# Side-chain variants of a nanobody against bleomycin resistance protein

The target is bleomycin resistance protein: MSDIRIASIAPILPSHNLRRSMDYYHLLGFSCTPYQDGDGYAFLTRDGLEIHLRKAPDLIERHNPCGVYFYLDSGTTATLEAEFRAAGVEILSPLEPREWKMNEFMVSDPDGNLLRFGEKLA

The starting nanobody, numbered sequentially along its chain, is: EVQLVESGGGLVQPGGSLRLSCAASGFLFDFYSMSWVRQAPGKGLEWVADINWDGSEKYYVDSVKGRFTISRDNAKKSLYLQMNSLRAEDTAVYYCARLLNVGGDKPEVLHRGQGTLVTVSS

Predicted complex (target, then binder):
Amino acid sequence: MSDIRIASIAPILPSHNLRRSMDYYHLLGFSCTPYQDGDGYAFLTRDGLEIHLRKAPDLIERHNPCGVYFYLDSGTTATLEAEFRAAGVEILSPLEPREWKMNEFMVSDPDGNLLRFGEKLA
Amino acid sequence: EVQLVESGGGLVQPGGSLRLSCAASGFLFDFYSMSWVRQAPGKGLEWVADINWDGSEKYYVDSVKGRFTISRDNAKKSLYLQMNSLRAEDTAVYYCARLLNVGGDKPEVLHRGQGTLVTVSS
């Protein structure tokens, strides 16, 4: 087939206010870089991963269906949950084994984007 | 621990006014939209009003538009509902709430307090 390979992926999440969102993702350990004035777009990086935020002025938090699943190395998810708690981040769904064979926890960003962090169970 | 504590309910005659208050703690209140929801006797929960994180956008169910005003004070971690021109059908337990879309057809209540009773009766 083709020699072409998709090298990476960067989810683009909606944000009603980019500065507030960048403050939140800083608590999650992301480095946050606004594009130009930071009014329309921002870049978030952690551990070699990249997420983008796009301004969405009509976003209603309670109706936002978006989310991201972050996969962690085996044995590391509890440490991350503890880091988030120490930074004052609310854990909405605490770390526990799920029937789909993942040990995971969940948080919500200011815009209702659901962020799940998990590792495979043996 | 997340806490939401509502106050300010009571018995009032039709056409009267009440101001509900909600004290929030245990989460990053300044980051999130907040809501008031209510439950009339024998009925399900009804969404009443939303306010975004900085108070710049407010939304109301049609039955209360022009009569109710939602507001917040982020410095005091407080949410308010000013209720004017009260009617008998406004009789309900009112809850300060945070709602979130967790994948269902409707947003779910993530946090709420014990509620405060508003009775509108002659």

Every structure and outcome described here is a computed prediction, and none is a measurement.

## 1. Trp53 to Thr

The starting nanobody is the first template. Its Trp53, in CDR2, lies against target Asn17 and Arg20 and is mutated to Thr. Predicted affinity decreases. The variant cannot be placed reliably on the target, but Thr is probably too short to cover the surface that the indole ring does.

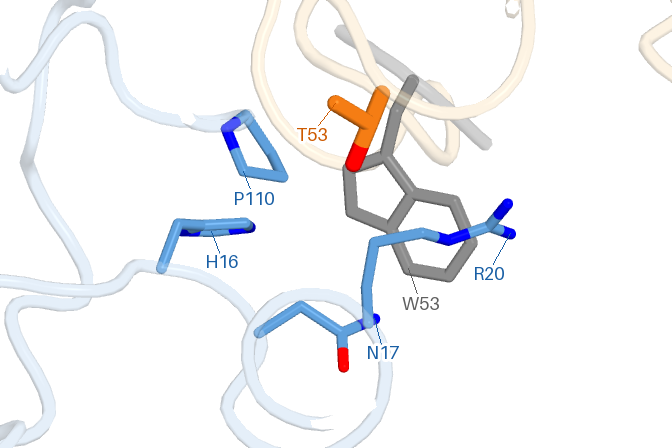
Trp53 to Thr near target His16, Asn17, Arg20 and Pro110, with the old side chain gray, the new one orange and target residues blue. Dashes in these pictures mark polar contacts in a single prediction; the text counts only contacts that most of the models share.

## 2. Tyr32 to Val and Asn101 to Gln

Tyr32 in CDR1 becomes Val, and Asn101 in CDR3 becomes Gln. The tyrosine touches target Glu61, Asp109 and Pro110 and hydrogen-bonds to the Ser108 backbone. The asparagine touches target His63 and Asn64 and hydrogen-bonds to the His63 backbone.

Predicted affinity is much lower, and no dependable model of the complex emerges. Both hydrogen bonds may be disrupted, but neither mutation can be blamed individually.

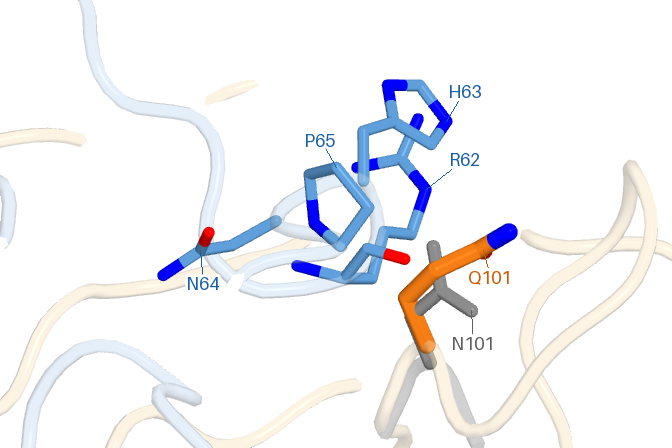
Asn101 to Gln beside target Arg62, His63, Asn64 and Pro65.

## 3. Arg98 to Asn

Arg98 in CDR3 forms salt bridges with target Glu61 and Glu90. With Asn in its place, predicted affinity decreases. The binding geometry is uncertain, although a short, neutral amide would not be expected to bridge two carboxylates as Arg does.

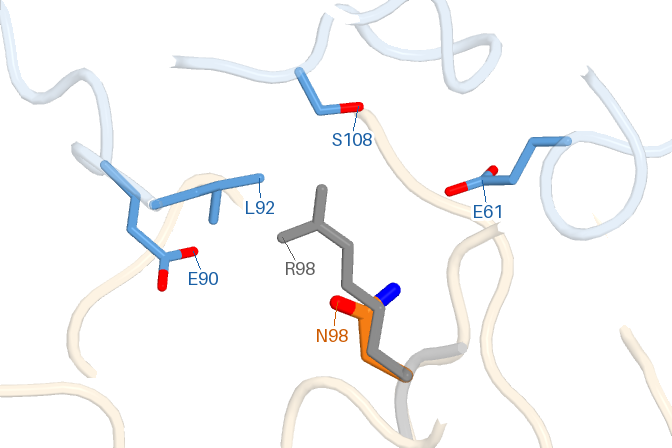
Arg98 to Asn among target Glu61, Glu90, Leu92 and Ser108.

## 4. Trp53 to Tyr

Binder Trp53, resting on target Asn17 and Arg20, now becomes Tyr. Predicted affinity increases, and this variant becomes the template.

Tyr53 keeps both contacts, adds target His16, and hydrogen-bonds to His16 and Asn17. The backbone of binder Phe31 also gains a hydrogen bond to target Arg20. A phenol seems to suit this polar loop by combining a flat packing surface with a hydroxyl group.

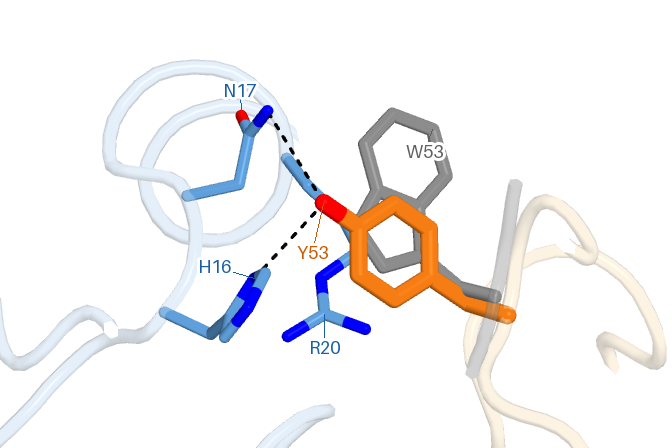
Trp53 to Tyr beside target His16, Asn17 and Arg20.

## 5. Pro107 to Asp

Asp replaces Pro107, a CDR3 residue in contact with target Arg62 and His63. Predicted affinity is lower than the template's.

Asp107 forms a salt bridge with Arg62, and binder Tyr59 meets target Ile60. However, binder Glu57 loses its hydrogen bond to target His16, and binder Asn101 loses both its bond to the target His63 backbone and its contact with Asn64. Proline may hold CDR3 in a shape worth more than the added charge pair.

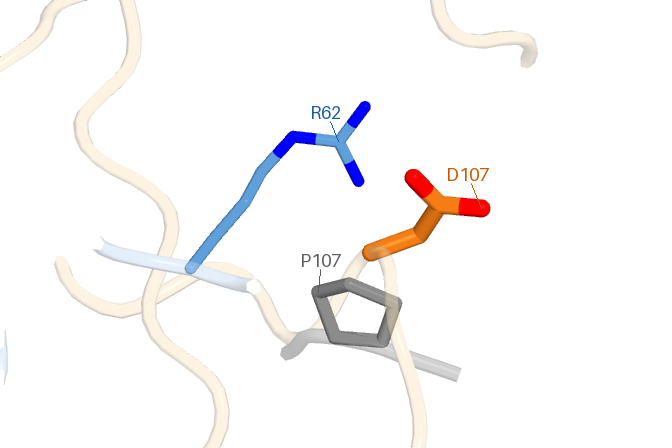
Pro107 to Asp near target Arg62, with the old binder superimposed on the new pose.

## 6. Phe31 to Val

Phe31 in CDR1 covers Arg20, Asp23 and Tyr24 on a target helix, along with target Pro110. Mutating it to Val decreases predicted affinity.

Val31 reaches only Pro110. Binder Tyr32 loses target Asp109, and binder Tyr53 loses its hydrogen bond to target His16. New contacts, from the binder's Asp30 backbone to target Arg20 and from its Tyr59 to target Ile60, apparently cannot replace the ring.

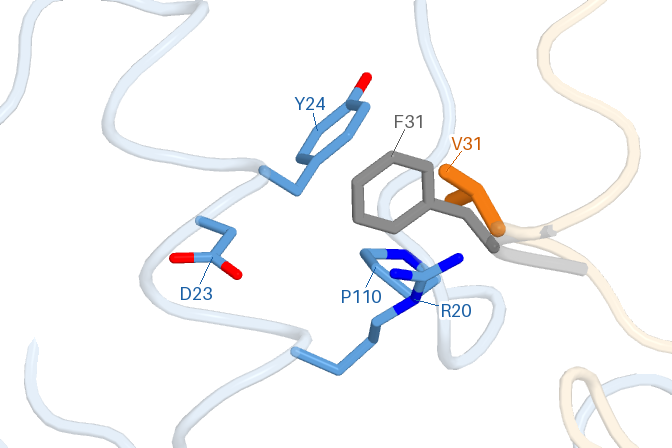
Phe31 to Val facing target Arg20, Asp23, Tyr24 and Pro110.

## 7. Tyr32 to Phe

Binder Tyr32 hydrogen-bonds to the target Ser108 backbone and touches Asp109 and Pro110. Mutation to Phe removes only its hydroxyl. Predicted affinity is higher, so Phe32 joins Tyr53 in the template.

The ring now lies against target Tyr24 and Pro110, while binder Tyr53 gives up its hydrogen bond to target Asn17. Burying a hydroxyl costs its interactions with water, and nonpolar packing may be more favorable here.

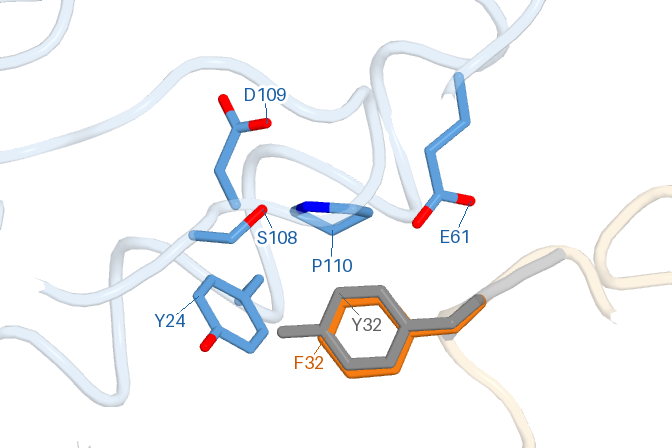
Tyr32 to Phe among target Tyr24, Glu61, Ser108, Asp109 and Pro110.

## 8. Ser35 to Thr and Tyr53 to Arg

Binder Ser35, which only grazes target Arg62, becomes Thr. Binder Tyr53, which hydrogen-bonds to target His16 and touches His16, Asn17 and Arg20, becomes Arg. Predicted affinity decreases sharply.

No trustworthy pose is available. Repulsion between the new Arg and target Arg20 is plausible, but Thr35 may also contribute.

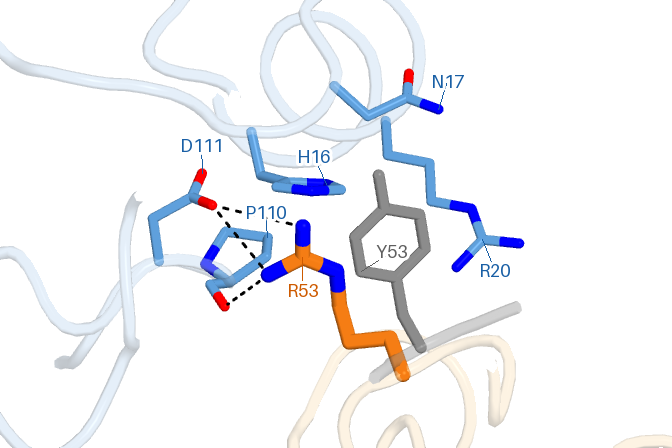
Tyr53 to Arg near target His16, Asn17, Arg20, Pro110 and Asp111.

## 9. Leu28 to Asn

Leu28 in CDR1 sits against target Tyr24. When it is mutated to Asn, predicted affinity is far lower.

Asn28 merely brushes target Gly88. Binder Phe32 also loses Tyr24, and binder His111 stops packing against target Glu90, although binder Tyr53 and Leu100 gain interactions with target Asn17 and Glu61, respectively. The polar amide probably breaks up a hydrophobic cluster around Tyr24.

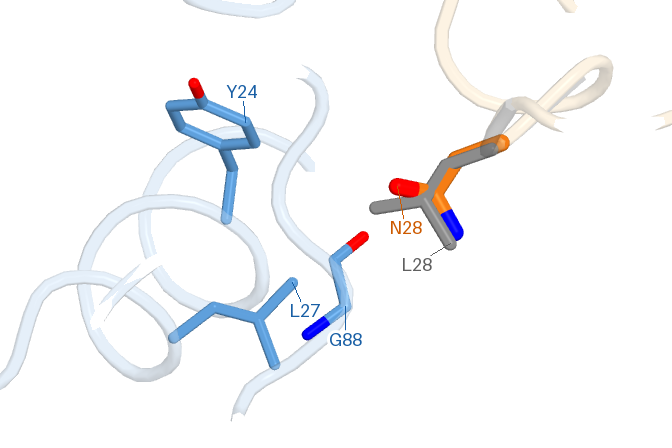
Leu28 to Asn with target Tyr24, Leu27 and Gly88.

## 10. Val102 to Trp

Val102 in CDR3, which touches Leu114 on a target strand, becomes Trp. Predicted affinity is essentially unchanged, and the template keeps Val. Trp102 contacts target Met106 instead, apparently trading one hydrophobic contact for another of similar value.

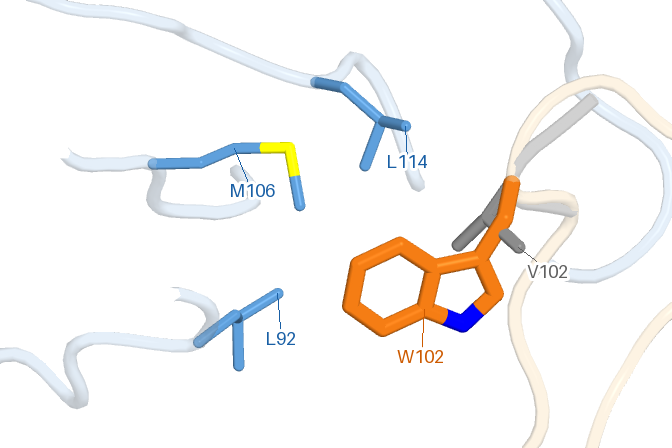
Val102 to Trp near target Leu92, Met106 and Leu114.

## 11. Arg98 to Leu and Leu100 to Tyr

In CDR3, Leu replaces Arg98, the salt-bridge partner of target Glu61 and Glu90, and Tyr replaces Leu100, which touches target Ser108, Gly112 and Leu114. A large decrease in predicted affinity follows.

The new contacts cannot be assigned with confidence. Losing the positive charge is a likely cause, as in variant 3, but the effect of the bulkier Tyr100 cannot be separated from it.

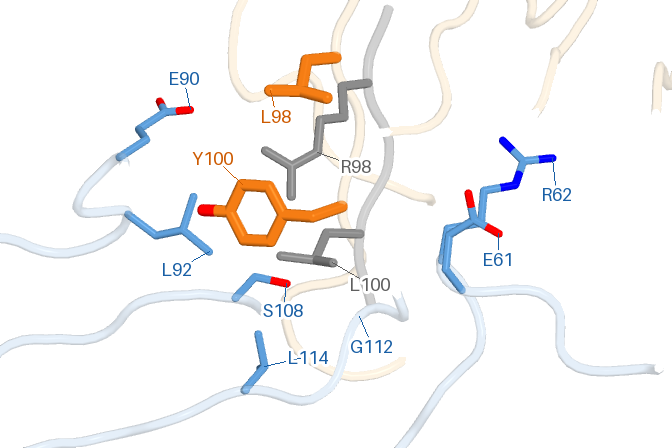
Arg98 to Leu and Leu100 to Tyr among target Glu61, Glu90, Ser108, Gly112 and Leu114.

## 12. Phe31 to Ile

Binder Phe31, spanning target Arg20, Asp23, Tyr24 and Pro110, becomes Ile. Predicted affinity decreases greatly.

Ile31 retains all of these except Asp23, and its backbone hydrogen-bonds to Arg20. Binder Tyr53 regains its bond to target Asn17, while binder Phe32 loses target Tyr24. Together with Val31, this suggests that a β-branched side chain substitutes poorly for the flat ring, though the contacts do not fully explain so large a decrease.

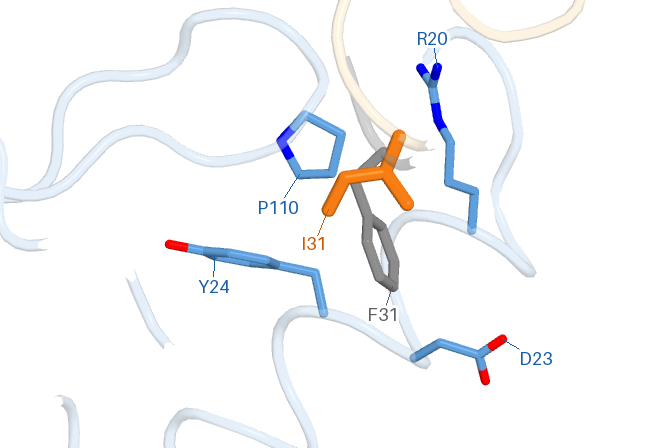
Phe31 to Ile facing target Arg20, Asp23, Tyr24 and Pro110.

## 13. Phe27 to Lys

Phe27 in CDR1 has only marginal contact with target Glu90. Lys at this position leaves predicted affinity about the same and is not carried forward.

Lys27 finds no lasting partner. Binder Arg98 trades its salt bridge with target Glu90 for a hydrogen bond to Ser108, binder Leu28 gains target Leu27, and binder Pro107 loses target His63. These shifts may cancel out.

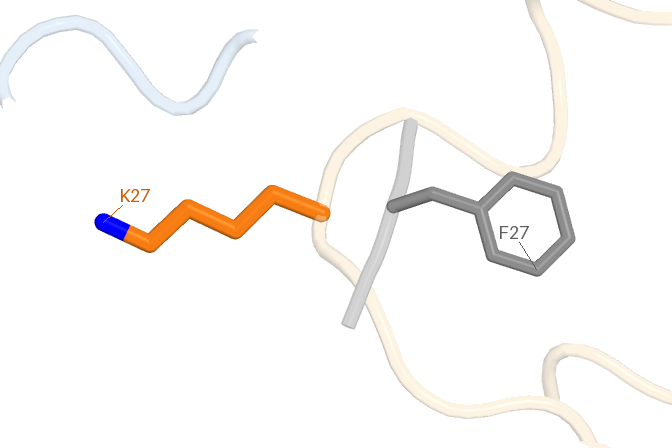
Phe27 to Lys, with the old binder superimposed on the new pose and no target residue near enough to draw.

## 14. Phe27 to Tyr

Binder Phe27, at the fringe of target Glu90, next becomes Tyr. Predicted affinity holds roughly steady, and the template keeps Phe. Tyr27 likewise just skims Glu90, and binder Tyr53 gains a hydrogen bond to target Asn17. Position 27 appears to contribute little directly.

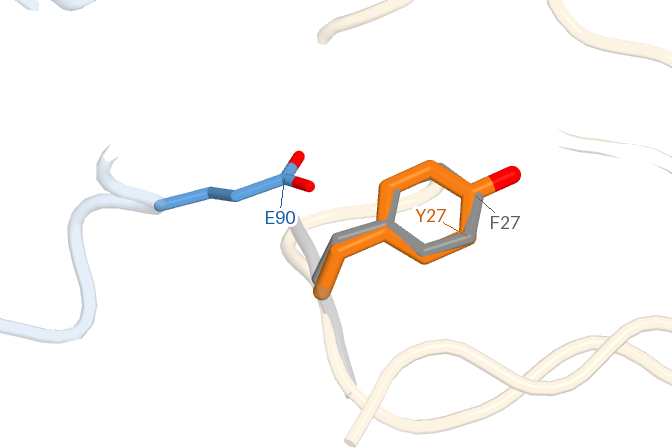
Phe27 to Tyr beside target Glu90.

## 15. Phe32 to Leu and Leu100 to Phe

Binder Phe32, against target Tyr24 and Pro110, becomes Leu, while binder Leu100, against target Ser108, Gly112 and Leu114, becomes Phe. The pair has much lower predicted affinity.

The modelled complex is too uncertain to interpret. Leu32 may underfill its site, Phe100 may crowd the target strands, or both.

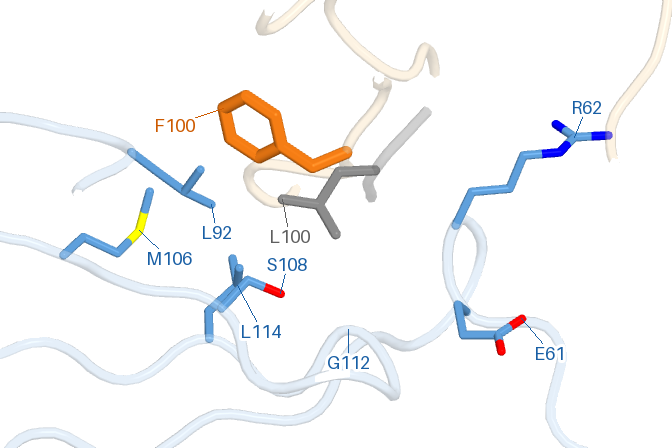
Leu100 to Phe among target Glu61, Met106, Ser108, Gly112 and Leu114.

## 16. Asn101 to Met and Val102 to Ile

In CDR3, Asn101 becomes Met and Val102 becomes Ile. Asn101 touches target His63 and Asn64 and hydrogen-bonds to the His63 backbone, while Val102 touches target Leu114. Predicted affinity increases, and both mutations enter the template.

Met101 lacks the hydrogen bond but lies along His63, Asn64 and Pro65. Ile102 lightly touches target Met106, Leu114 and Arg116, and binder Leu100 gains target Glu61. Broader packing may outweigh the lost bond, although neither mutation is tested alone.

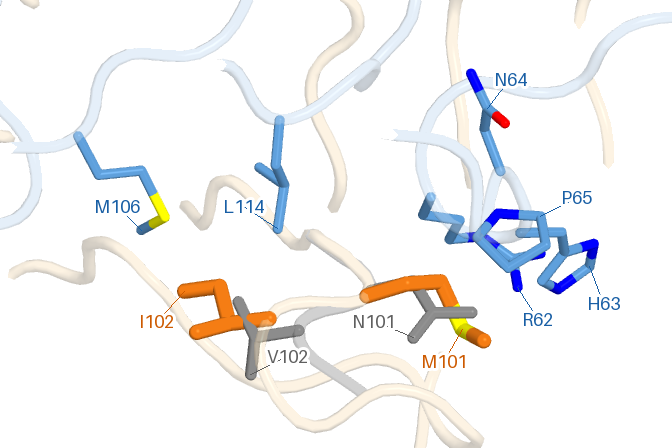
Asn101 to Met and Val102 to Ile near target His63, Asn64, Pro65, Met106 and Leu114.

## 17. Phe32 to Tyr and Met101 to Leu

Binder Phe32, on target Tyr24 and Pro110, reverts to Tyr, and binder Met101, along target His63, Asn64 and Pro65, becomes Leu. Predicted affinity is lower, so neither mutation is kept.

Leu101 has the same partners as Met. Tyr32 keeps Pro110 but leaves Tyr24 for target Asp109 and the Ser108 backbone. Binder Leu28 also loses Tyr24, and binder Phe31 exchanges packing against target Arg20 for a backbone hydrogen bond. Variant 7 points to the restored hydroxyl as a cause, but Leu101 may share responsibility.

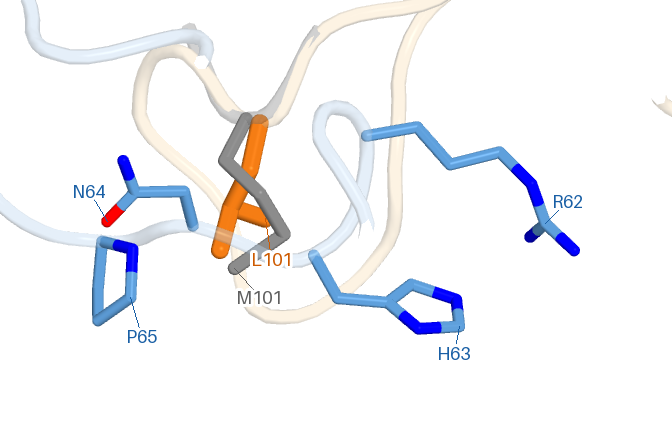
Met101 to Leu beside target Arg62, His63, Asn64 and Pro65.

## What the predictions favor

The best design is variant 16, which carries Tyr53, Phe32, Met101 and Ile102. Its predicted affinity is much higher than the starting nanobody's, and its interface is modelled with moderate confidence.

Its sequence is: EVQLVESGGGLVQPGGSLRLSCAASGFLFDFFSMSWVRQAPGKGLEWVADINYDGSEKYYVDSVKGRFTISRDNAKKSLYLQMNSLRAEDTAVYYCARLLMIGGDKPEVLHRGQGTLVTVSS

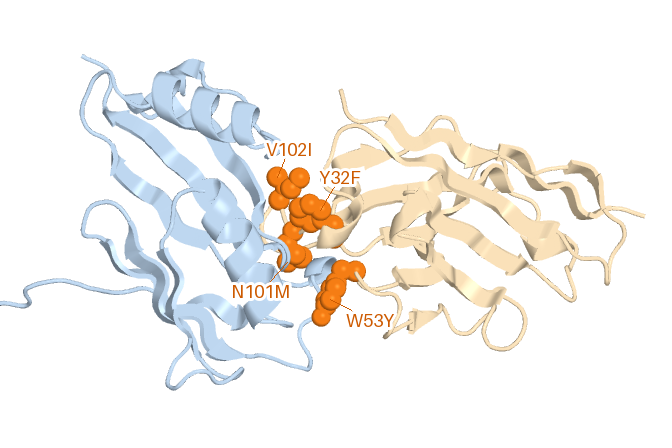
The whole final complex, with the target pale blue, the binder pale orange and side chains that differ from the start as orange spheres.

The predictions favor a hydrophobic CDR1 cluster around target Tyr24 and Pro110, with Leu at binder position 28 and Phe at 31 and 32. At binder position 53 they favor an aromatic ring, with Tyr preferred for the polar patch of target His16, Asn17 and Arg20.

In CDR3, they favor Arg98 between target Glu61 and Glu90, Pro107 against target Arg62, and Met101 paired with Ile102. Binder Leu100 is best retained provisionally, since aromatic replacements appear only in double mutants. Binder Ser33 engages target Glu61, and binder Trp47, Asp50 and Leu99 surround target Arg62, but these contacts are untested. Binder positions 27 and 102 tolerate the single mutations tried.

The changes to avoid in the binder are a polar amide at 28, β-branched residues at 31, a hydroxyl on the ring at 32, a small side chain at 53 and loss of the charge at 98. An added hydrogen bond or salt bridge is not expected to help if it disturbs the surrounding packing.